The target was large ribosomal subunit protein uL23.

Target sequence: MSSHRVILSPRSKERALYMLDDNKLEFYVSRISTKADIRKAVQELFQVEALKVNTRITKEGKLAIVRLTPDHSAEDLSNRLGIL

Starting minibinder: MSKEEKILEVREKMSKEELFEYFKLHNKLEKIKRKGGSEAVKKALAKVKNPLIREALYYVFFEQ

Here is the predicted structure of the unmutated complex.
């Protein structure tokens, strides 16, 4: 699946700030996307390496929680995306 | 065609650099909407020069 269609938007809720301490970011993603699709899209679009991807379905959509490798900073990416 | 599909078709035409900028502007416009409503968003969106980004964000905020 095209990376342009996988990541719908970064999630910018206040609680997402606590995930930055764990080097994690949240994204709303296409409901048909797999963890592999999401990993590839995040790495390609944002030039980072993902350590782990978890997903869950919510009323607002499919949510992906992406933990970055220690070589990359979720806080830095969040600042570049204007989440903070 | 659904709102989501319209947005994705436009996004698929963007470069990776354009898509990154789209996400940044999306977040900025969400903040602008919270403070100044849809009229403030329209004004800010009119200043976006990239036509693909402007079109996709128009669907996000103003799809009928």
């Amino acid at each position: 699946m095209s990376s342009h269609r996988v990541i719908l938007s970064p999630r910018s809720k206040e609680r997402a700030l606590y995930m930055l301490d764990d080097n994690k970011l949240e994204f709303y993603v296409s409901r048909i996307s797999t963890k592999a699709d999401i990993r590839k899209a995040v790495q390609e679009l944002f030039q980072v390496e993902a350590l782990k991807v978890n997903t869950r379905i919510t009323k607002e959509g499919k949510l992906a929680i992406v933990r970055l490798t220690p070589d990359h900073s979720a806080e830095d990416l969040s600042n570049r995306l204007g989440i903070l | 065609m659904s709102k989501e599909e319209k947005i994705l078709e436009v996004r698929e035409k963007m470069s990776k650099e354009e898509l990154f900028e789209y996400f940044k502007l999306h977040n900025k416009l969400e903040k602008i909407k919270r403070k100044g409503g849809s009229e403030a968003v329209k004004k800010a969106l009119a200043k976006v020069k990239n036509p693909l980004i402007r079109e996709a964000l128009y669907y996000v905020f103003f799809e009928q």

All structures and effects on binding were computed, not measured.

The first mutant changed the binder's phenylalanine 20 to tyrosine and phenylalanine 23 to threonine, and was predicted to bind far more weakly. Both rings projected from helix 2, Phe20 against target Phe46, Leu77, Arg80 and Leu81, and Phe23 against target Ile7, Ser9, Pro10 and Phe46. The mutant could not be placed reliably, but adding a hydroxyl, removing a ring or both probably spoiled this largely nonpolar fit.

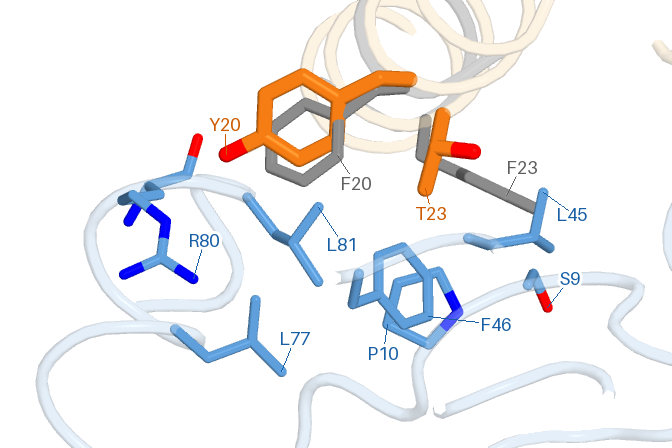
Phenylalanine 20 to tyrosine and phenylalanine 23 to threonine (old side chains gray, new orange), with target Pro10, Phe46 and Leu81 (blue). Dashes in these pictures mark polar contacts in a single prediction; only those that persist from model to model count as bonds in the text.

Changing glutamate 12 to phenylalanine and serine 15 to glycine was expected to reduce affinity. Glu12 had formed a salt bridge with target Arg5 and a hydrogen bond with target Ser2, whereas Ser15 only grazed target His4. No dependable complex emerged, perhaps because a phenyl ring could replace neither polar interaction, or because glycine loosened the loop.

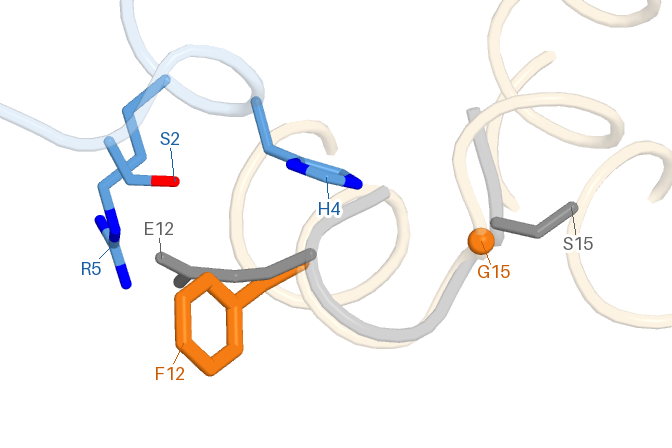
Glutamate 12 to phenylalanine and serine 15 to glycine, near target Ser2, His4 and Arg5.

Glutamate 4 to glycine with leucine 19 to glycine was predicted to be severely damaging. Glu4 had scarcely reached the target, but Leu19 had rested against its His4 and Leu45. The binding geometry became uncertain; glycine offers no side chain for packing and may also have destabilized the helices.

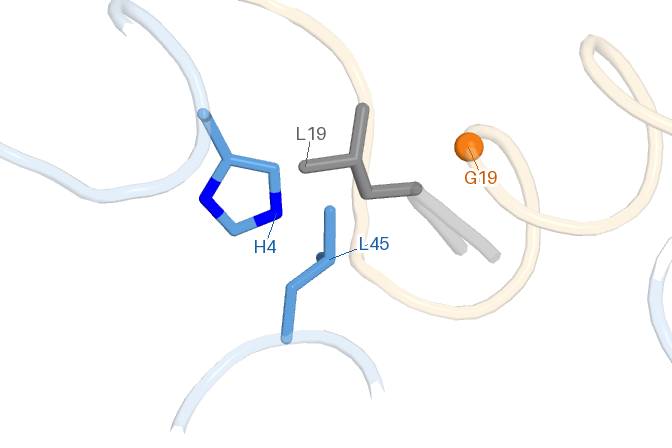
Leucine 19 to glycine, beside target His4 and Leu45.

Leucine 8 to tryptophan with leucine 19 to asparagine was expected to hurt greatly. Binder Leu8 had lain along target Arg5. Without a credible model of the complex, crowding at position 8 and a polar amide facing target Leu45 both remained possible explanations.

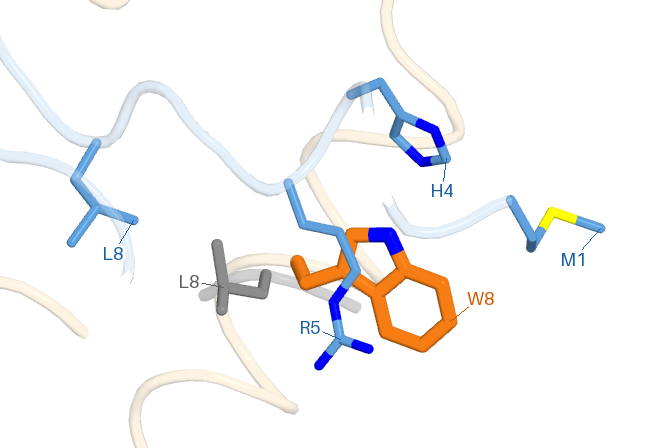
Leucine 8 to tryptophan, among target His4, Arg5 and Leu8.

For leucine 8 to lysine with arginine 11 to isoleucine, the prediction was weaker binding. Arg11 had hydrogen-bonded to the target backbone at His4, Ile7 and Leu8, which an isoleucine side chain cannot do, and lysine may have been repelled by target Arg5. The bound position was again unresolved, and the starting sequence remained the best design so far.

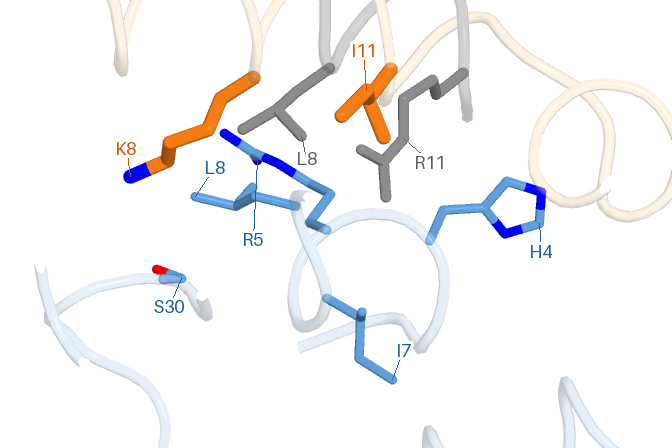
Leucine 8 to lysine and arginine 11 to isoleucine, near target His4, Arg5, Ile7 and Leu8.

Arginine 11 to glutamine with lysine 16 to leucine was expected to enhance affinity. Gln11 kept the bonds to the target backbone at His4 and Ile7, though not Leu8, and Leu16 settled against target Leu45. Binder Glu4 and Ile7 now leaned on target Leu8, and Glu4 bonded to the backbone of target Arg31, while contacts with target Ser2 and Leu77 lapsed. The shorter glutamine may have let helix 1 sit closer, but neither mutation was tested alone. Both were carried forward.

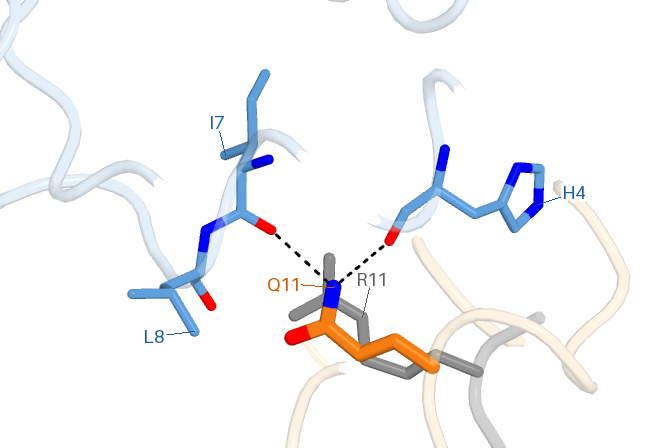
Arginine 11 to glutamine, beside target His4, Ile7 and Leu8.

With asparagine 27 to isoleucine, the binder was predicted to bind more tightly. Asn27 had bonded to the backbone of target Leu81 and touched Gly82; Ile27 instead nestled among target Pro10, Ser12, Leu81 and Ile83. Nonpolar packing was apparently worth more here than the hydrogen bond, and the mutation was kept.

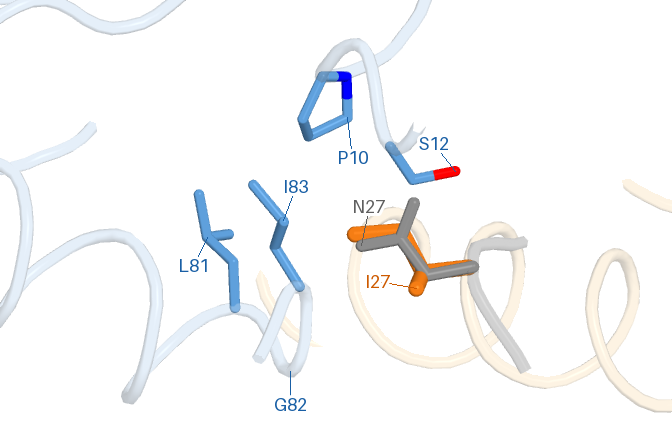
Asparagine 27 to isoleucine, among target Pro10, Ser12, Leu81 and Ile83.

Glutamate 9 to aspartate with methionine 14 to tyrosine was predicted to be tolerated, without clear benefit, and was not adopted. Asp9 gained a salt bridge with target Arg5, but exposed ion pairs often contribute little. Residue 14 bonded to target His4 through its own backbone, with either side chain.

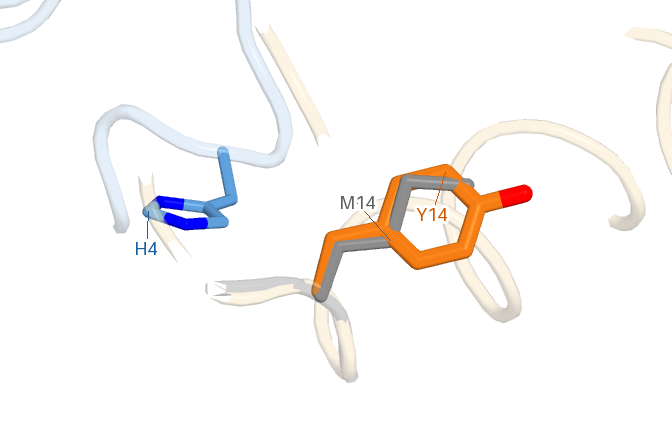
Methionine 14 to tyrosine, beside target His4.

Lysine 33 to leucine left predicted affinity essentially unchanged. Neither side chain engaged the target consistently, and Lys33 stayed.

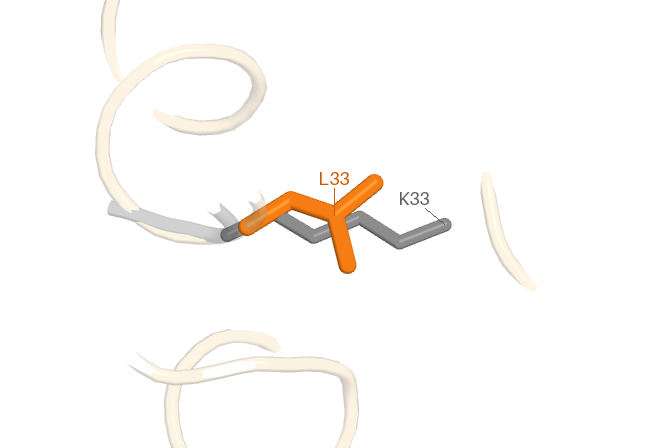
Lysine 33 to leucine, with no target residue close enough to show.

Leucine 8 to tyrosine with lysine 31 to threonine was expected to reduce affinity sharply. Tyr8 added hydrogen bonds to the target backbone at Val6 and Ser30, and binder Glu5 paired with target Arg5. However, the bonds from Lys31 to target Gly82 and from Glu4 to target Arg31 disappeared. These losses may have outweighed the gains.

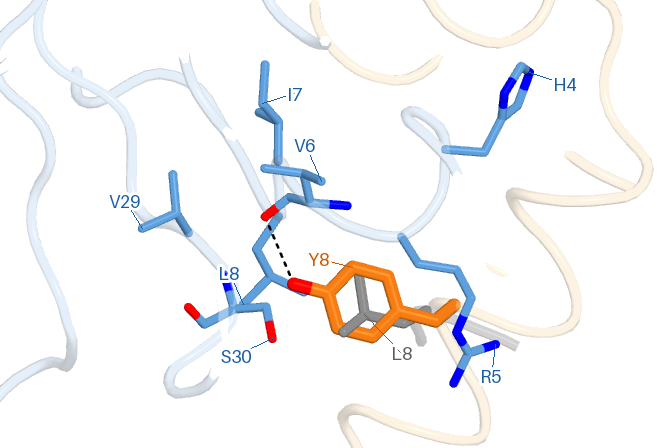
Leucine 8 to tyrosine, near target Arg5, Val6, Leu8 and Ser30.

The mutant combining leucine 8 to glutamate and glutamine 11 to leucine was predicted to bind more weakly. Glu8 formed a salt bridge with target Arg5 and a hydrogen bond with target Ser30. Leu11 met target Leu8 but gave up the bonds to the His4 and Ile7 backbone, possibly leaving those polar target groups without partners.

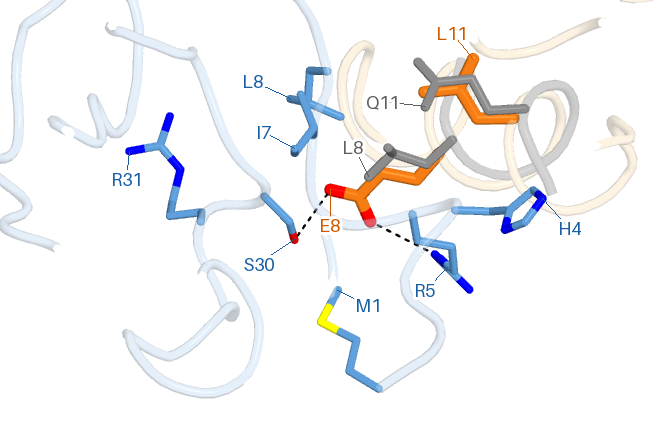
Leucine 8 to glutamate and glutamine 11 to leucine, near target His4, Arg5, Ile7 and Ser30.

Isoleucine 27 to arginine was predicted to be highly damaging. Arg27 reached the backbone of target Ile83 and Leu84 but abandoned Pro10, Ser12 and Leu81, and binder Lys31 lost its bond to target Gly82. A long, charged side chain seemed a poor substitute for compact packing.

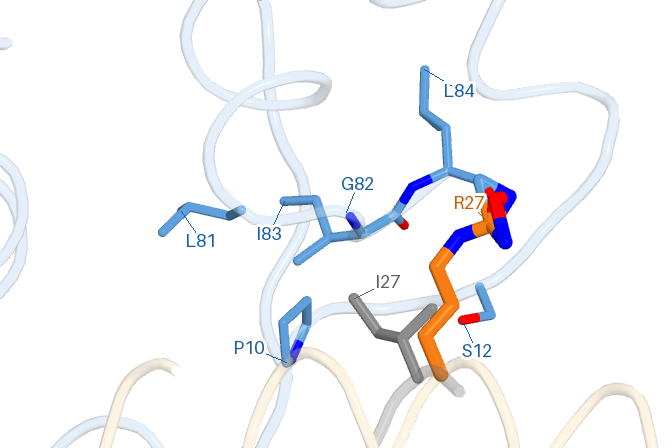
Isoleucine 27 to arginine, among target Pro10, Ser12, Ile83 and Leu84.

Glutamate 9 to alanine with tyrosine 22 to leucine was predicted to be advantageous, and became the best design so far. Residue 9 only brushed target Arg5 in either form, and residue 22 lost a marginal contact with target Leu8. Binder Phe23 gained that leucine as a partner, while Ile27 lost target Leu81. These small shifts did not clearly explain the gain.

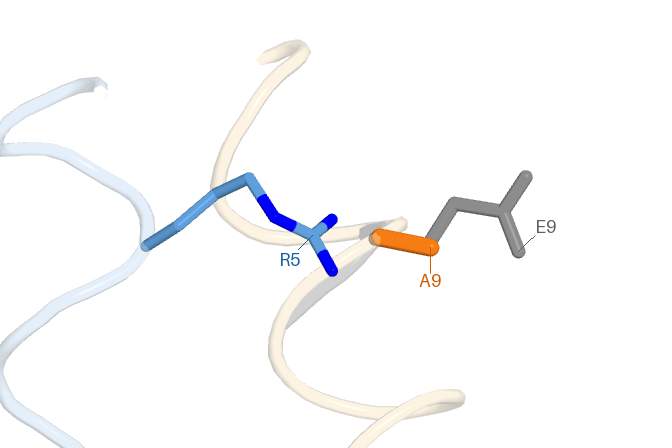
Glutamate 9 to alanine, beside target Arg5.

Much weaker binding was predicted for glutamate 4 to tryptophan. The indole still touched target Leu8 but lost the contact with target Ser30 and the bond to the Arg31 backbone, and binder Ile7 slipped off target Leu8. Glu4 had probably helped anchor the start of helix 1.

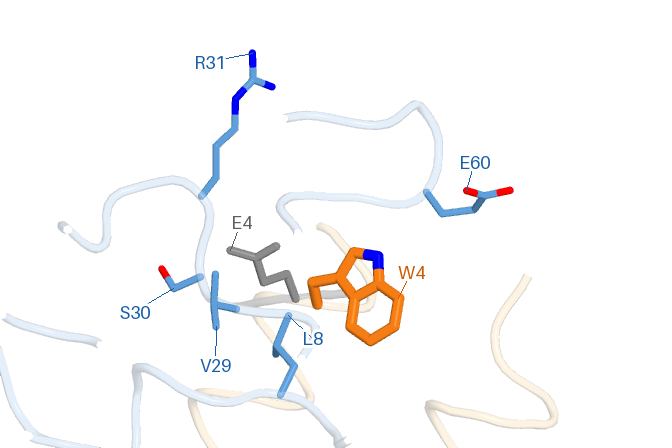
Glutamate 4 to tryptophan, near target Leu8, Ser30 and Arg31.

Phenylalanine 20 to leucine with histidine 26 to glutamine was expected to hurt. Leu20 reached target Phe46 but no longer Arg80 or Leu81, and Gln26 only skimmed target Ser9, where His26 had rested. Either ring may have supplied surface that its replacement lacked.

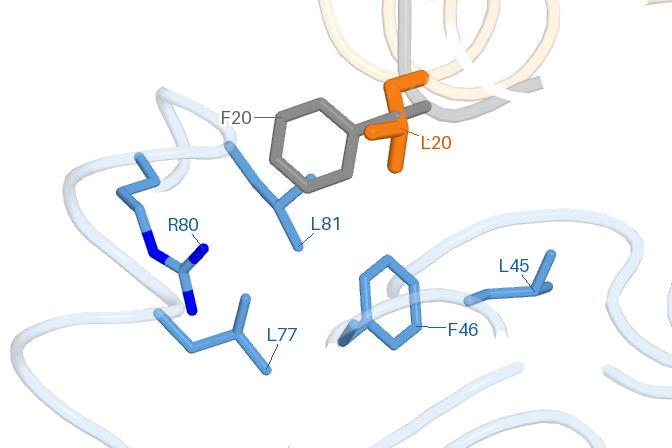
Phenylalanine 20 to leucine, among target Phe46, Arg80 and Leu81.

Histidine 26 to threonine with isoleucine 27 to tryptophan was expected to reduce affinity greatly. Thr26 hardly reached target Ser9, and Trp27 exchanged target Pro10 for Lys13. Binder Arg34 gained a salt bridge with target Glu14, but distant Gln11 traded its bonds to target His4 and Ile7 for one to Leu8, suggesting that the whole binder had shifted.

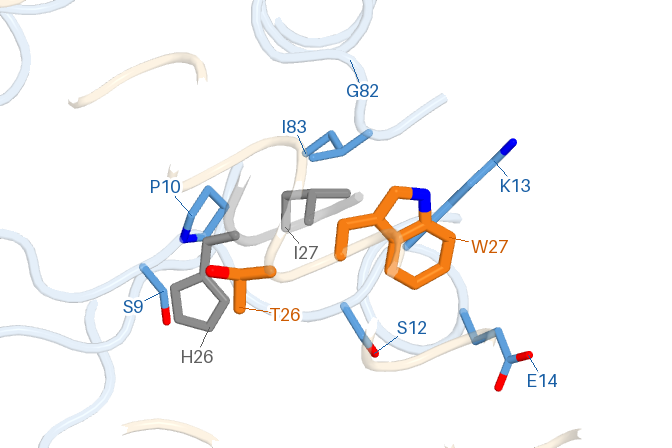
Histidine 26 to threonine and isoleucine 27 to tryptophan, near target Ser9, Pro10, Lys13 and Ile83.

With leucine 8 to alanine and lysine 24 to arginine, the binder was predicted to bind far more weakly. Ala8 retained target Arg5 but lost Leu8 and Ser30, and binder Ile7 also left target Leu8. A new bond from Arg24 to the backbone of target Arg80 apparently did not compensate.

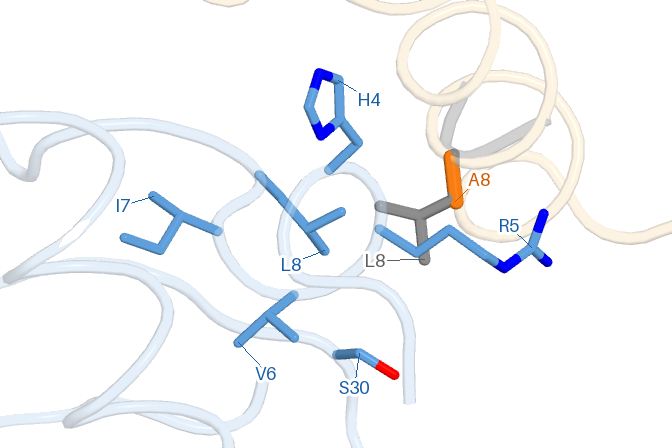
Leucine 8 to alanine, near target Arg5, Leu8 and Ser30.

The best design overall combined glutamate 9 to alanine, arginine 11 to glutamine, lysine 16 to leucine, tyrosine 22 to leucine and asparagine 27 to isoleucine. It was predicted to bind far more tightly than the starting design, through a confidently modelled interface.

Final sequence: MSKEEKILAVQEKMSLEELFELFKLHIKLEKIKRKGGSEAVKKALAKVKNPLIREALYYVFFEQ

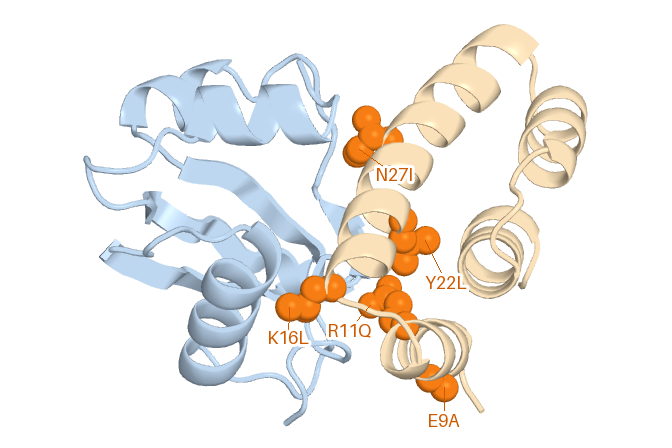
The final complex, with the target pale blue, the binder pale orange and the mutated side chains as orange spheres.

The predictions favored a nonpolar face on binder helix 2: Leu19 against target His4 and Leu45, aromatic Phe20 and Phe23 around target Phe46, and compact Ile27 between target Pro10 and Ile83. The evidence was cleanest at position 27, where single mutations placed isoleucine above both asparagine and arginine. On helix 1, they favored leucine at position 8, although its alternatives were only tested alongside other mutations.

Around this core, the favored polar side chains bonded to the target's backbone: Glu4 to Arg31, Gln11 to His4 and Ile7, and Lys31 to Gly82. Binder Glu12 kept its salt bridge with target Arg5. The predictions disfavored mutants that shrank the nonpolar anchors, put tryptophan at positions 4, 8 or 27, or made position 11 nonpolar. New hydrogen bonds and salt bridges were generally a poor trade when they cost existing packing or bonds to the target backbone.